The starting design is an antibody Fv that lays its heavy CDR-H3 loop along a strand near the C-terminus of small archaeal modifier protein 2, from Halobacteria.

Target sequence: MNVVVEVAGEDAREVTLPADATYDDLLEAVDRSKHEATALVDGQPVPADAPVDADAVTVLQLVKGG

Starting design: VH: QVQLQESGPGLVKPSETLSLTCTVSGGSISNRNQSWGWIRQPPGKGLEWIGSIYSSGRTVYNPSLKSRVTISVDTSKNQFSLKMNSMTAADTAVYYCARFDFEIDLDEGILRFTGIDYWGQGTLVTVSS VL: QSALTQPPSVSGAPGQRVAISCTGSSAIVGAGDGVHWYQQLPRTAPKLLIYGNSNRASGVPDRFSGSQSGTSASLVITGLQPEDEADYFCQSVEFSKMSAVFGTGTKVTVL

Computed backbone of the complex, before any changes:
């Protein structure tokens, strides 16, 4: 499957993923880990272990604390 | 100003299905910066997260309960609901609905969980023959 | 086993300082969204005190503070008041599953 991925602060790029890929696989494809980043679909975060079910995804940095 | 209120039966027979509804007022359940969750507490015990739902209809569940839990949302009524199958005495607890709040900054490219900031008053569900 | 572990109870006299630890794995405490703290007064719903390790929620007195180091977080109550007698829970999110995890809970007794 082809997914348009926008990592915040970077140009959007198209990523080719297996049909059974998870959002963890998507994060890996853009050189991020599920421990430092999360995928947003329609403006809301999705679990890293969920199957990719969108053709456009935003990747944000996870921030802890103050 | 946001308020959450649980409703549903307080008594459930063993093997039956629990059905609870949470009504949200003073705020919209469709706000993209929140998710909506169910949390339970057996009498005298700790808190256990059951699962959460986003306005999109996406759900996440506690793995230990996932096989018997369904959470749904009705945006037209500003409500979300819990169904839990195959109830046993071990499921006797106070059930809370709650709002999970996030800070999403697209300009800085960050997401932060800012806590479970609004809770319902809780409803006791007793599983008894 | 992947629970956040808290001491079962702590106690102090009025005006004293008490501290509550919350210990978990690096995937829960050290990484991710941080640690959040809730106060539960008798027969009431929990109330958010601290979010993101150290940020006080609106209306929370500054005698409540939080911190995190390594795989451990801490809630500190200074100037302990009788109304602080309650159960306290830490909580974090495991982002790989977007799963909320609560601590085992700590009863604070005011002597």
């Amino acid at each position: 499957m082809n997914v348009v991925v926008e990592v915040a602060g970077e140009d959007a790029r198209e990523v080719t993923l297996p049909a059974d890929a998870t959002y963890d696989d998507l994060l890996e494809a853009v050189d991020r880990s599920k421990h430092e980043a999360t995928a947003l679909v329609d403006g809301q975060p999705v679990p890293a272990d969920a199957p990719v079910d969108a053709d456009a995804v935003t990747v944000l940095q996870l921030v802890k604390g103050g | 100003q946001v308020q959450l209120q649980e409703s549903g039966p307080g008594l459930v027979k063993p093997s039956e299905t629990l059905s609870l509804t949470c009504t949200v007022s003073g705020g919209s359940i469709s706000n993209r910066n929140q998710s909506w969750g169910w949390i339970r507490q057996p009498p005298g015990k700790g808190l256990e997260w059951i699962g959460s739902i986003y306005s999109s209809g996406r759900t996440v569940y506690n793995p230990s309960l996932k096989s018997r839990v369904t959470i749904s949302v009705d945006t037209s009524k500003n409500q979300f609901s819990l169904k839990m199958n195959s109830m046993t005495a071990a499921d006797t607890a106070v059930y809370y609905c709650a709002r999970f709040d996030f800070e999403i900054d697209l300009d800085e490219g960050i997401l932060r969980f800012t806590g479970i900031d609004y809770w319902g008053q809780g409803t006791l569900v007793t599983v008894s023959s | 086993q992947s629970a956040l572990t808290q001491p079962p109870s702590v106690s102090g006299a009025p005006g004293q300082r008490v501290a509550i630890s919350c210990t978990g794995s690096s995937a829960i405490v050290g990484a991710g969204d941080g640690v959040h703290w809730y106060q539960q007064l008798p027969r009431t719903a929990p109330k958010l005190l601290i979010y993101g390790n150290s940020n006080r929620a609106s209306g929370v007195p500054d005698r409540f503070s939080g911190s995190q180091s390594g795989t451990s977080a801490s809630l500190v109550i200074t100037g302990l008041q009788p109304e602080d007698e309650a159960d306290y829970f830490c909580q974090s999110v495991e982002f790989s599953k977007m799963s909320a995890v609560f601590g085992t809970g700590t009863k604070v007794t005011v002597l």

Numbering runs sequentially along each chain, and binder residues are labelled heavy or light. Heavy G109 and L111 pair their backbones with the target strand at Q61, while CDR-H2 covers the target loop from Q44 to P47. The light chain meets the target's tail, K64 to G66. All structures and effects on binding described here come from prediction, with none measured in a laboratory.

The first step swaps G to R at heavy position 109, where the glycine shares a backbone hydrogen bond with target Q61. The variant is predicted to bind more weakly. The arginine rests on target L60, but neither it nor heavy L111 bonds to Q61 any longer. A bulky side chain here probably disturbs the strand pairing.

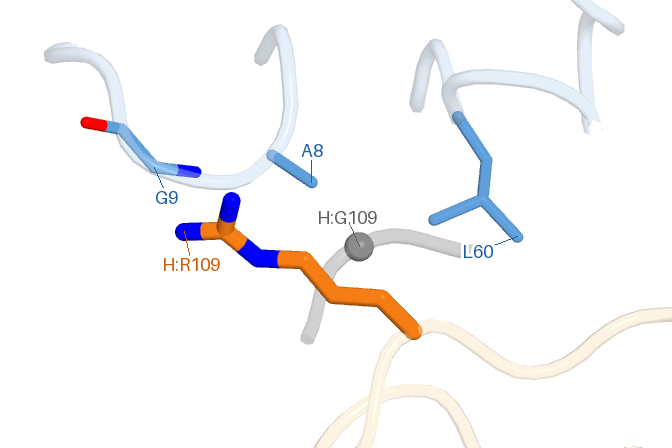
G to R at heavy position 109 near target A8, G9 and L60, with the old side chain gray, the new one orange and target residues blue. Dashes in these pictures mark polar contacts in a single prediction; the text goes by what most predictions agree on, which may be fewer bonds.

Next comes I to Y at heavy position 110, which lies against target V63. Predicted affinity increases, and this design becomes the baseline. The tyrosine keeps V63 and also reaches target Q61, suggesting that a broad ring covers more of the strand.

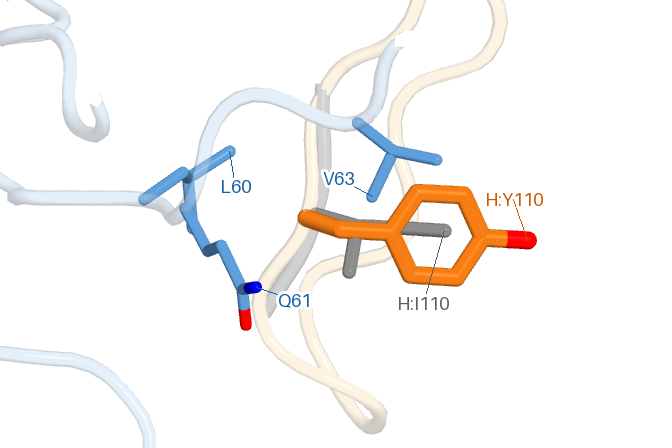
I to Y at heavy position 110, with target L60, Q61 and V63.

Two swaps follow together, R to G at heavy position 58 and S to F at light position 96. The arginine touches target V46 and forms a salt bridge with D53, while the serine's backbone bonds to target A48 and D49. The modelled interface deteriorates sharply. The phenylalanine meets target K34 and keeps only the A48 bond, and the glycine merely grazes Q44. Losing the salt bridge is a plausible cause, though neither swap is tested alone.

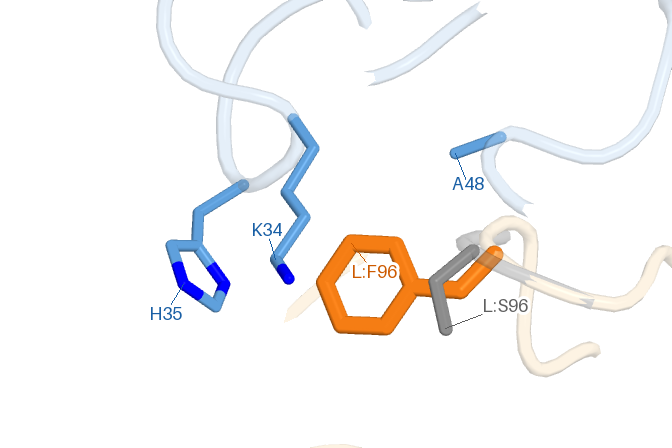
S to F at light position 96, with target K34, H35 and A48.

The following step combines L to N at heavy position 111 with S to Q at light position 96. The leucine nestles among target T38, P45 and L60, and the serine still bonds to A48 and D49. The pair is predicted to be severely damaging, and no reliable placement of the binder emerges. A polar amide may suit the leucine's largely hydrophobic site poorly, but the glutamine could also contribute.

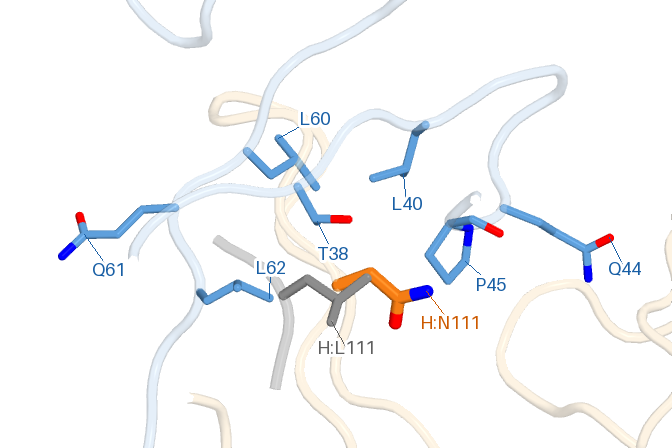
L to N at heavy position 111, laid onto the earlier design's pose, with target T38, P45 and L60 among the residues drawn.

In CDR-L2, N to G at light position 53 removes a side chain that only brushes target G65. The swap is predicted to be tolerated, without a gain, and the baseline stands. Glycine makes the same faint contact, so the amide seems to add little.

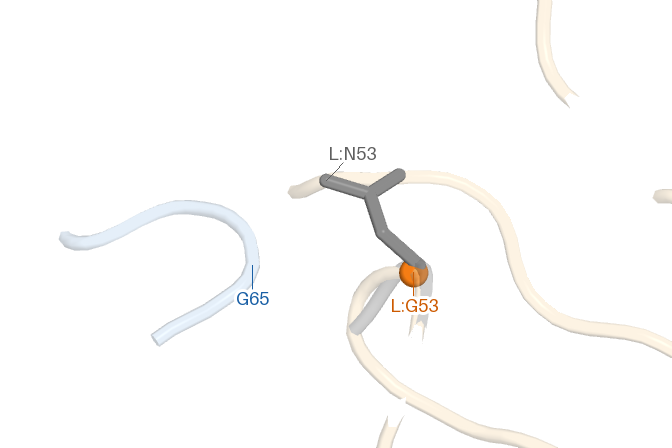
N to G at light position 53, beside target G65.

Another step pairs I to A at heavy position 104 with G to Y at light position 52. The isoleucine lightly touches target L40, G43 and L60, and the glycine skims G65 and G66. This variant is predicted to bind far more weakly, and its position on the target is uncertain. Alanine may leave a hydrophobic gap, or tyrosine may crowd the tail.

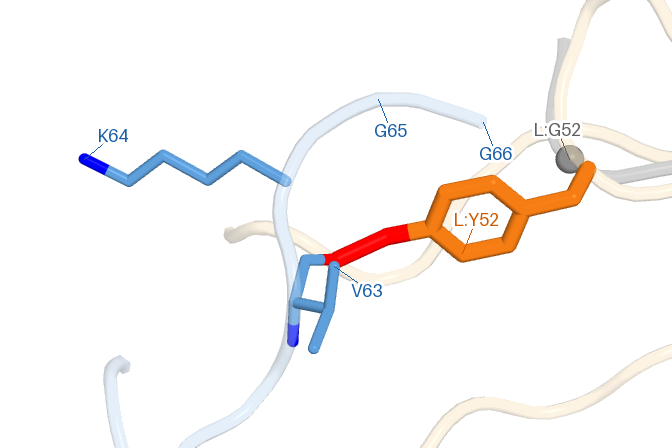
G to Y at light position 52, with target V63 to G66.

Heavy position 111 is then changed from L to I, along with D to N at light position 33. The leucine occupies the site formed by target T38, P45 and L60, and the aspartate just reaches V63 to G65. Together they are predicted to improve binding, and both enter the baseline. Isoleucine keeps those side-chain contacts and the Q61 backbone bond, though not the bond to V63. The asparagine has no steady partner, while light F95 now touches target T38. The contacts do not clearly explain the gain or show which swap supplies it.

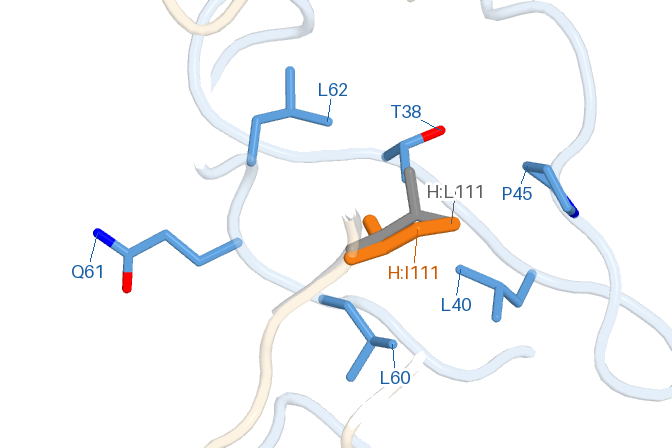
L to I at heavy position 111, with target T38, L40, P45 and L60 to L62.

On either side of that isoleucine, Y to S at heavy position 110 accompanies R to N at heavy position 112. The tyrosine rests on target V63, whereas the arginine has no persistent contact in this baseline. Predicted affinity decreases. Asparagine picks up V63, but serine hardly reaches the strand, consistent with a preference for a large side chain at 110.

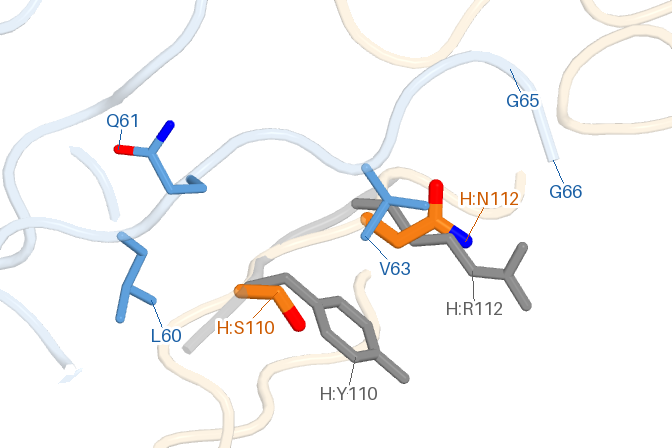
Y to S at heavy position 110 and R to N at heavy position 112, with target L60, Q61, V63, G65 and G66.

A related step makes Y to T at heavy position 110 and I to V at heavy position 111, replacing the residues that cover target V63 and the T38, P45 and L60 site. The combination is predicted to impair binding. Threonine retains V63, and valine touches L60 and L62 and bonds to the backbone of Q61 and V63, but loses T38 and P45. The extra backbone pairing apparently cannot make up for the smaller side chains.

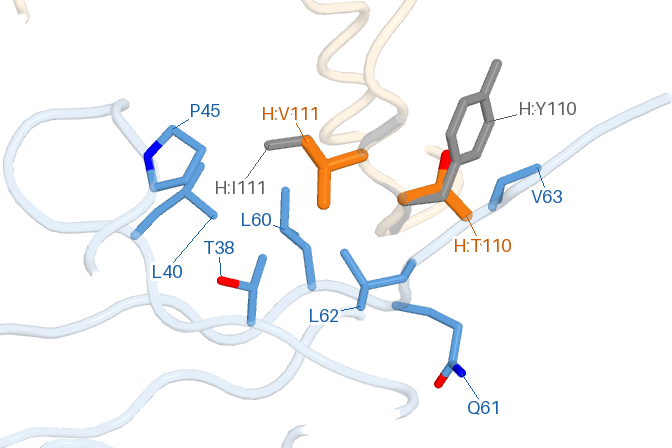
I to V at heavy position 111 and Y to T at heavy position 110, with target T38, L40, P45 and L60 to V63.

Heavy position 112, whose arginine lacks a steady target partner, is now changed alone, from R to Y. The design is predicted to bind more weakly. The tyrosine lies against target K64, and heavy E103 gains a salt bridge to the same lysine, so the contacts leave the decline unexplained.

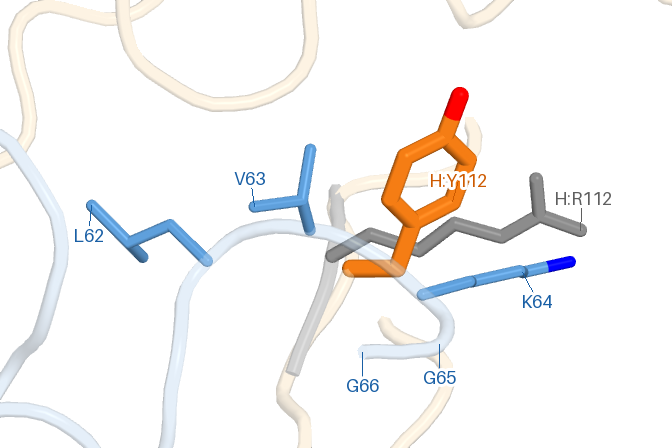
R to Y at heavy position 112, with target L62 to G66.

In CDR-L1, G to Y at light position 32 replaces a residue in faint contact with target L62 and V63. The modelled interface improves, and the tyrosine is carried forward. Its ring presses against target E36, L62 and V63, probably filling space that glycine leaves empty.

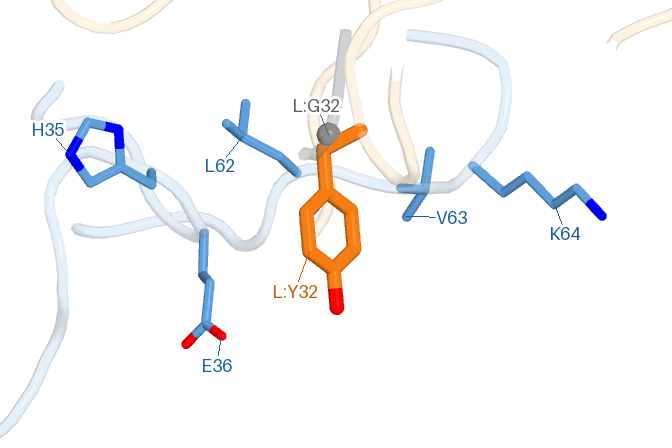
G to Y at light position 32, with target H35, E36 and L62 to K64.

The next swap is N to E at light position 55, which has no lasting contact with the target. Predicted affinity is essentially unchanged, and the baseline is kept. The glutamate finds no partner either, so its charge probably lies too far away to matter.

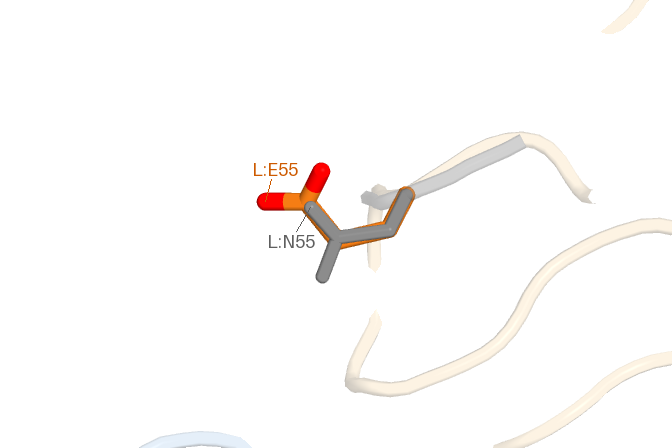
N to E at light position 55, with no target residue near enough to draw.

Back in CDR-H3, I to T at heavy position 104 is combined with F to V at heavy position 113. The isoleucine sits against target L40, and the phenylalanine grazes G65 and G66. The swaps are predicted to impair binding greatly. Threonine touches L60 instead of L40, and valine makes no stable contact. Both large hydrophobic residues may help support the loop, although their effects cannot be separated.

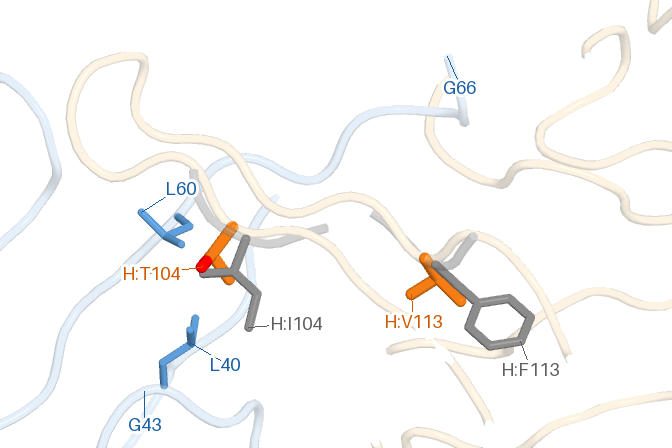
I to T at heavy position 104 and F to V at heavy position 113, with target L40, G43, L60 and G66.

A further step brings L to Y at heavy position 106 and F to W at light position 95. The leucine touches target L60, and the phenylalanine L62 and G66. This pair is predicted to be advantageous and joins the baseline. Tyrosine spans target T58 and L60, while tryptophan adds T38 and a hydrogen bond to the G66 backbone. Larger rings likely help by extending existing contacts, and the indole offers a hydrogen bond donor that phenylalanine lacks.

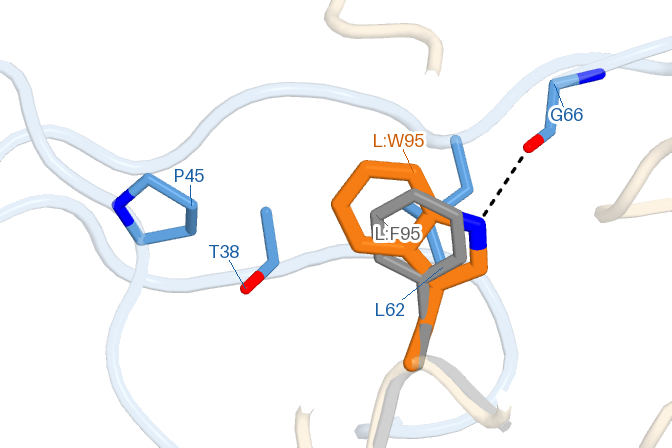
F to W at light position 95, with target T38, P45, L62 and G66.

CDR-L1 then receives Y to E at light position 32 and N to S at light position 33. The tyrosine covers target E36 and L62, and the asparagine's backbone now bonds to G65. Predicted affinity decreases. Glutamate only skims H35, L62 and K64, serine loses the G65 bond, and light A31 and W95 lose their bonds to the tail. Removing the ring and placing a negative charge near target E36 may both be costly.

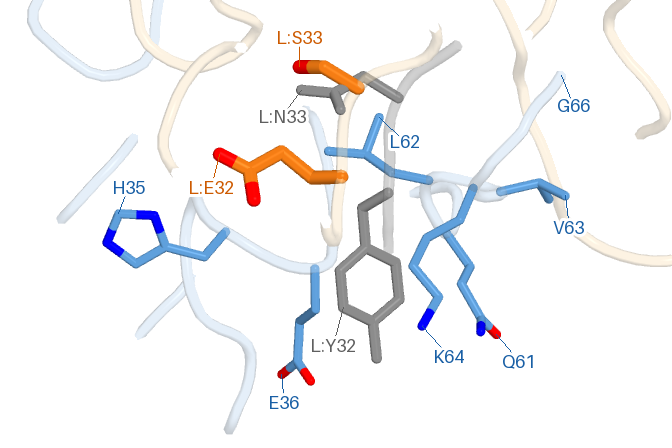
Y to E at light position 32 and N to S at light position 33, with target H35, E36, Q61 to K64 and G66.

The best design overall carries heavy Y106, Y110 and I111 with light Y32, N33 and W95. It is predicted to bind far more tightly than the start, through a confidently modelled interface.

Final design: VH: QVQLQESGPGLVKPSETLSLTCTVSGGSISNRNQSWGWIRQPPGKGLEWIGSIYSSGRTVYNPSLKSRVTISVDTSKNQFSLKMNSMTAADTAVYYCARFDFEIDYDEGYIRFTGIDYWGQGTLVTVSS VL: QSALTQPPSVSGAPGQRVAISCTGSSAIVGAYNGVHWYQQLPRTAPKLLIYGNSNRASGVPDRFSGSQSGTSASLVITGLQPEDEADYFCQSVEWSKMSAVFGTGTKVTVL

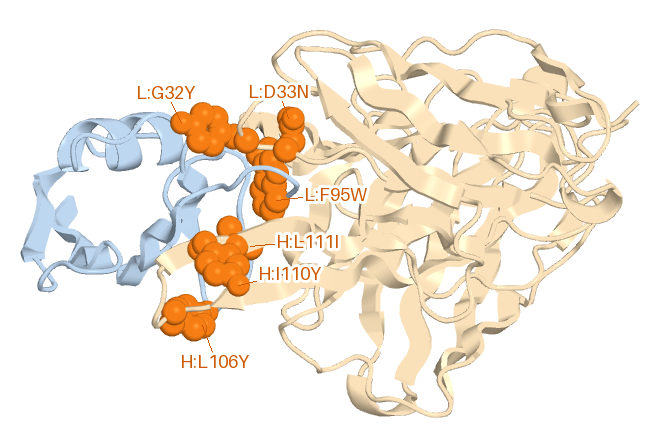
The final complex, with the target pale blue, the binder pale orange and the changed side chains as orange spheres.

The predictions favor a binder that pairs with the target backbone at Q61 and covers the surrounding hydrophobic surface. That means glycine at heavy 109, isoleucine or leucine at heavy 111 against P45 and L60, and tyrosine at heavy 110 over V63 and light 32 over E36 and L62. Evidence from paired swaps also supports aromatic rings at heavy 106 and light 95, large hydrophobic residues at heavy 104 and 113, and heavy R58 opposite target D53. Heavy R112 is best retained, whereas light 53 and 55 appear permissive. The predictions count against shrinking the hydrophobic CDR-H3 residues or making them polar, against bulk at heavy 109, and, less certainly, against larger residues at light 52 and 96 or an acidic one at light 32.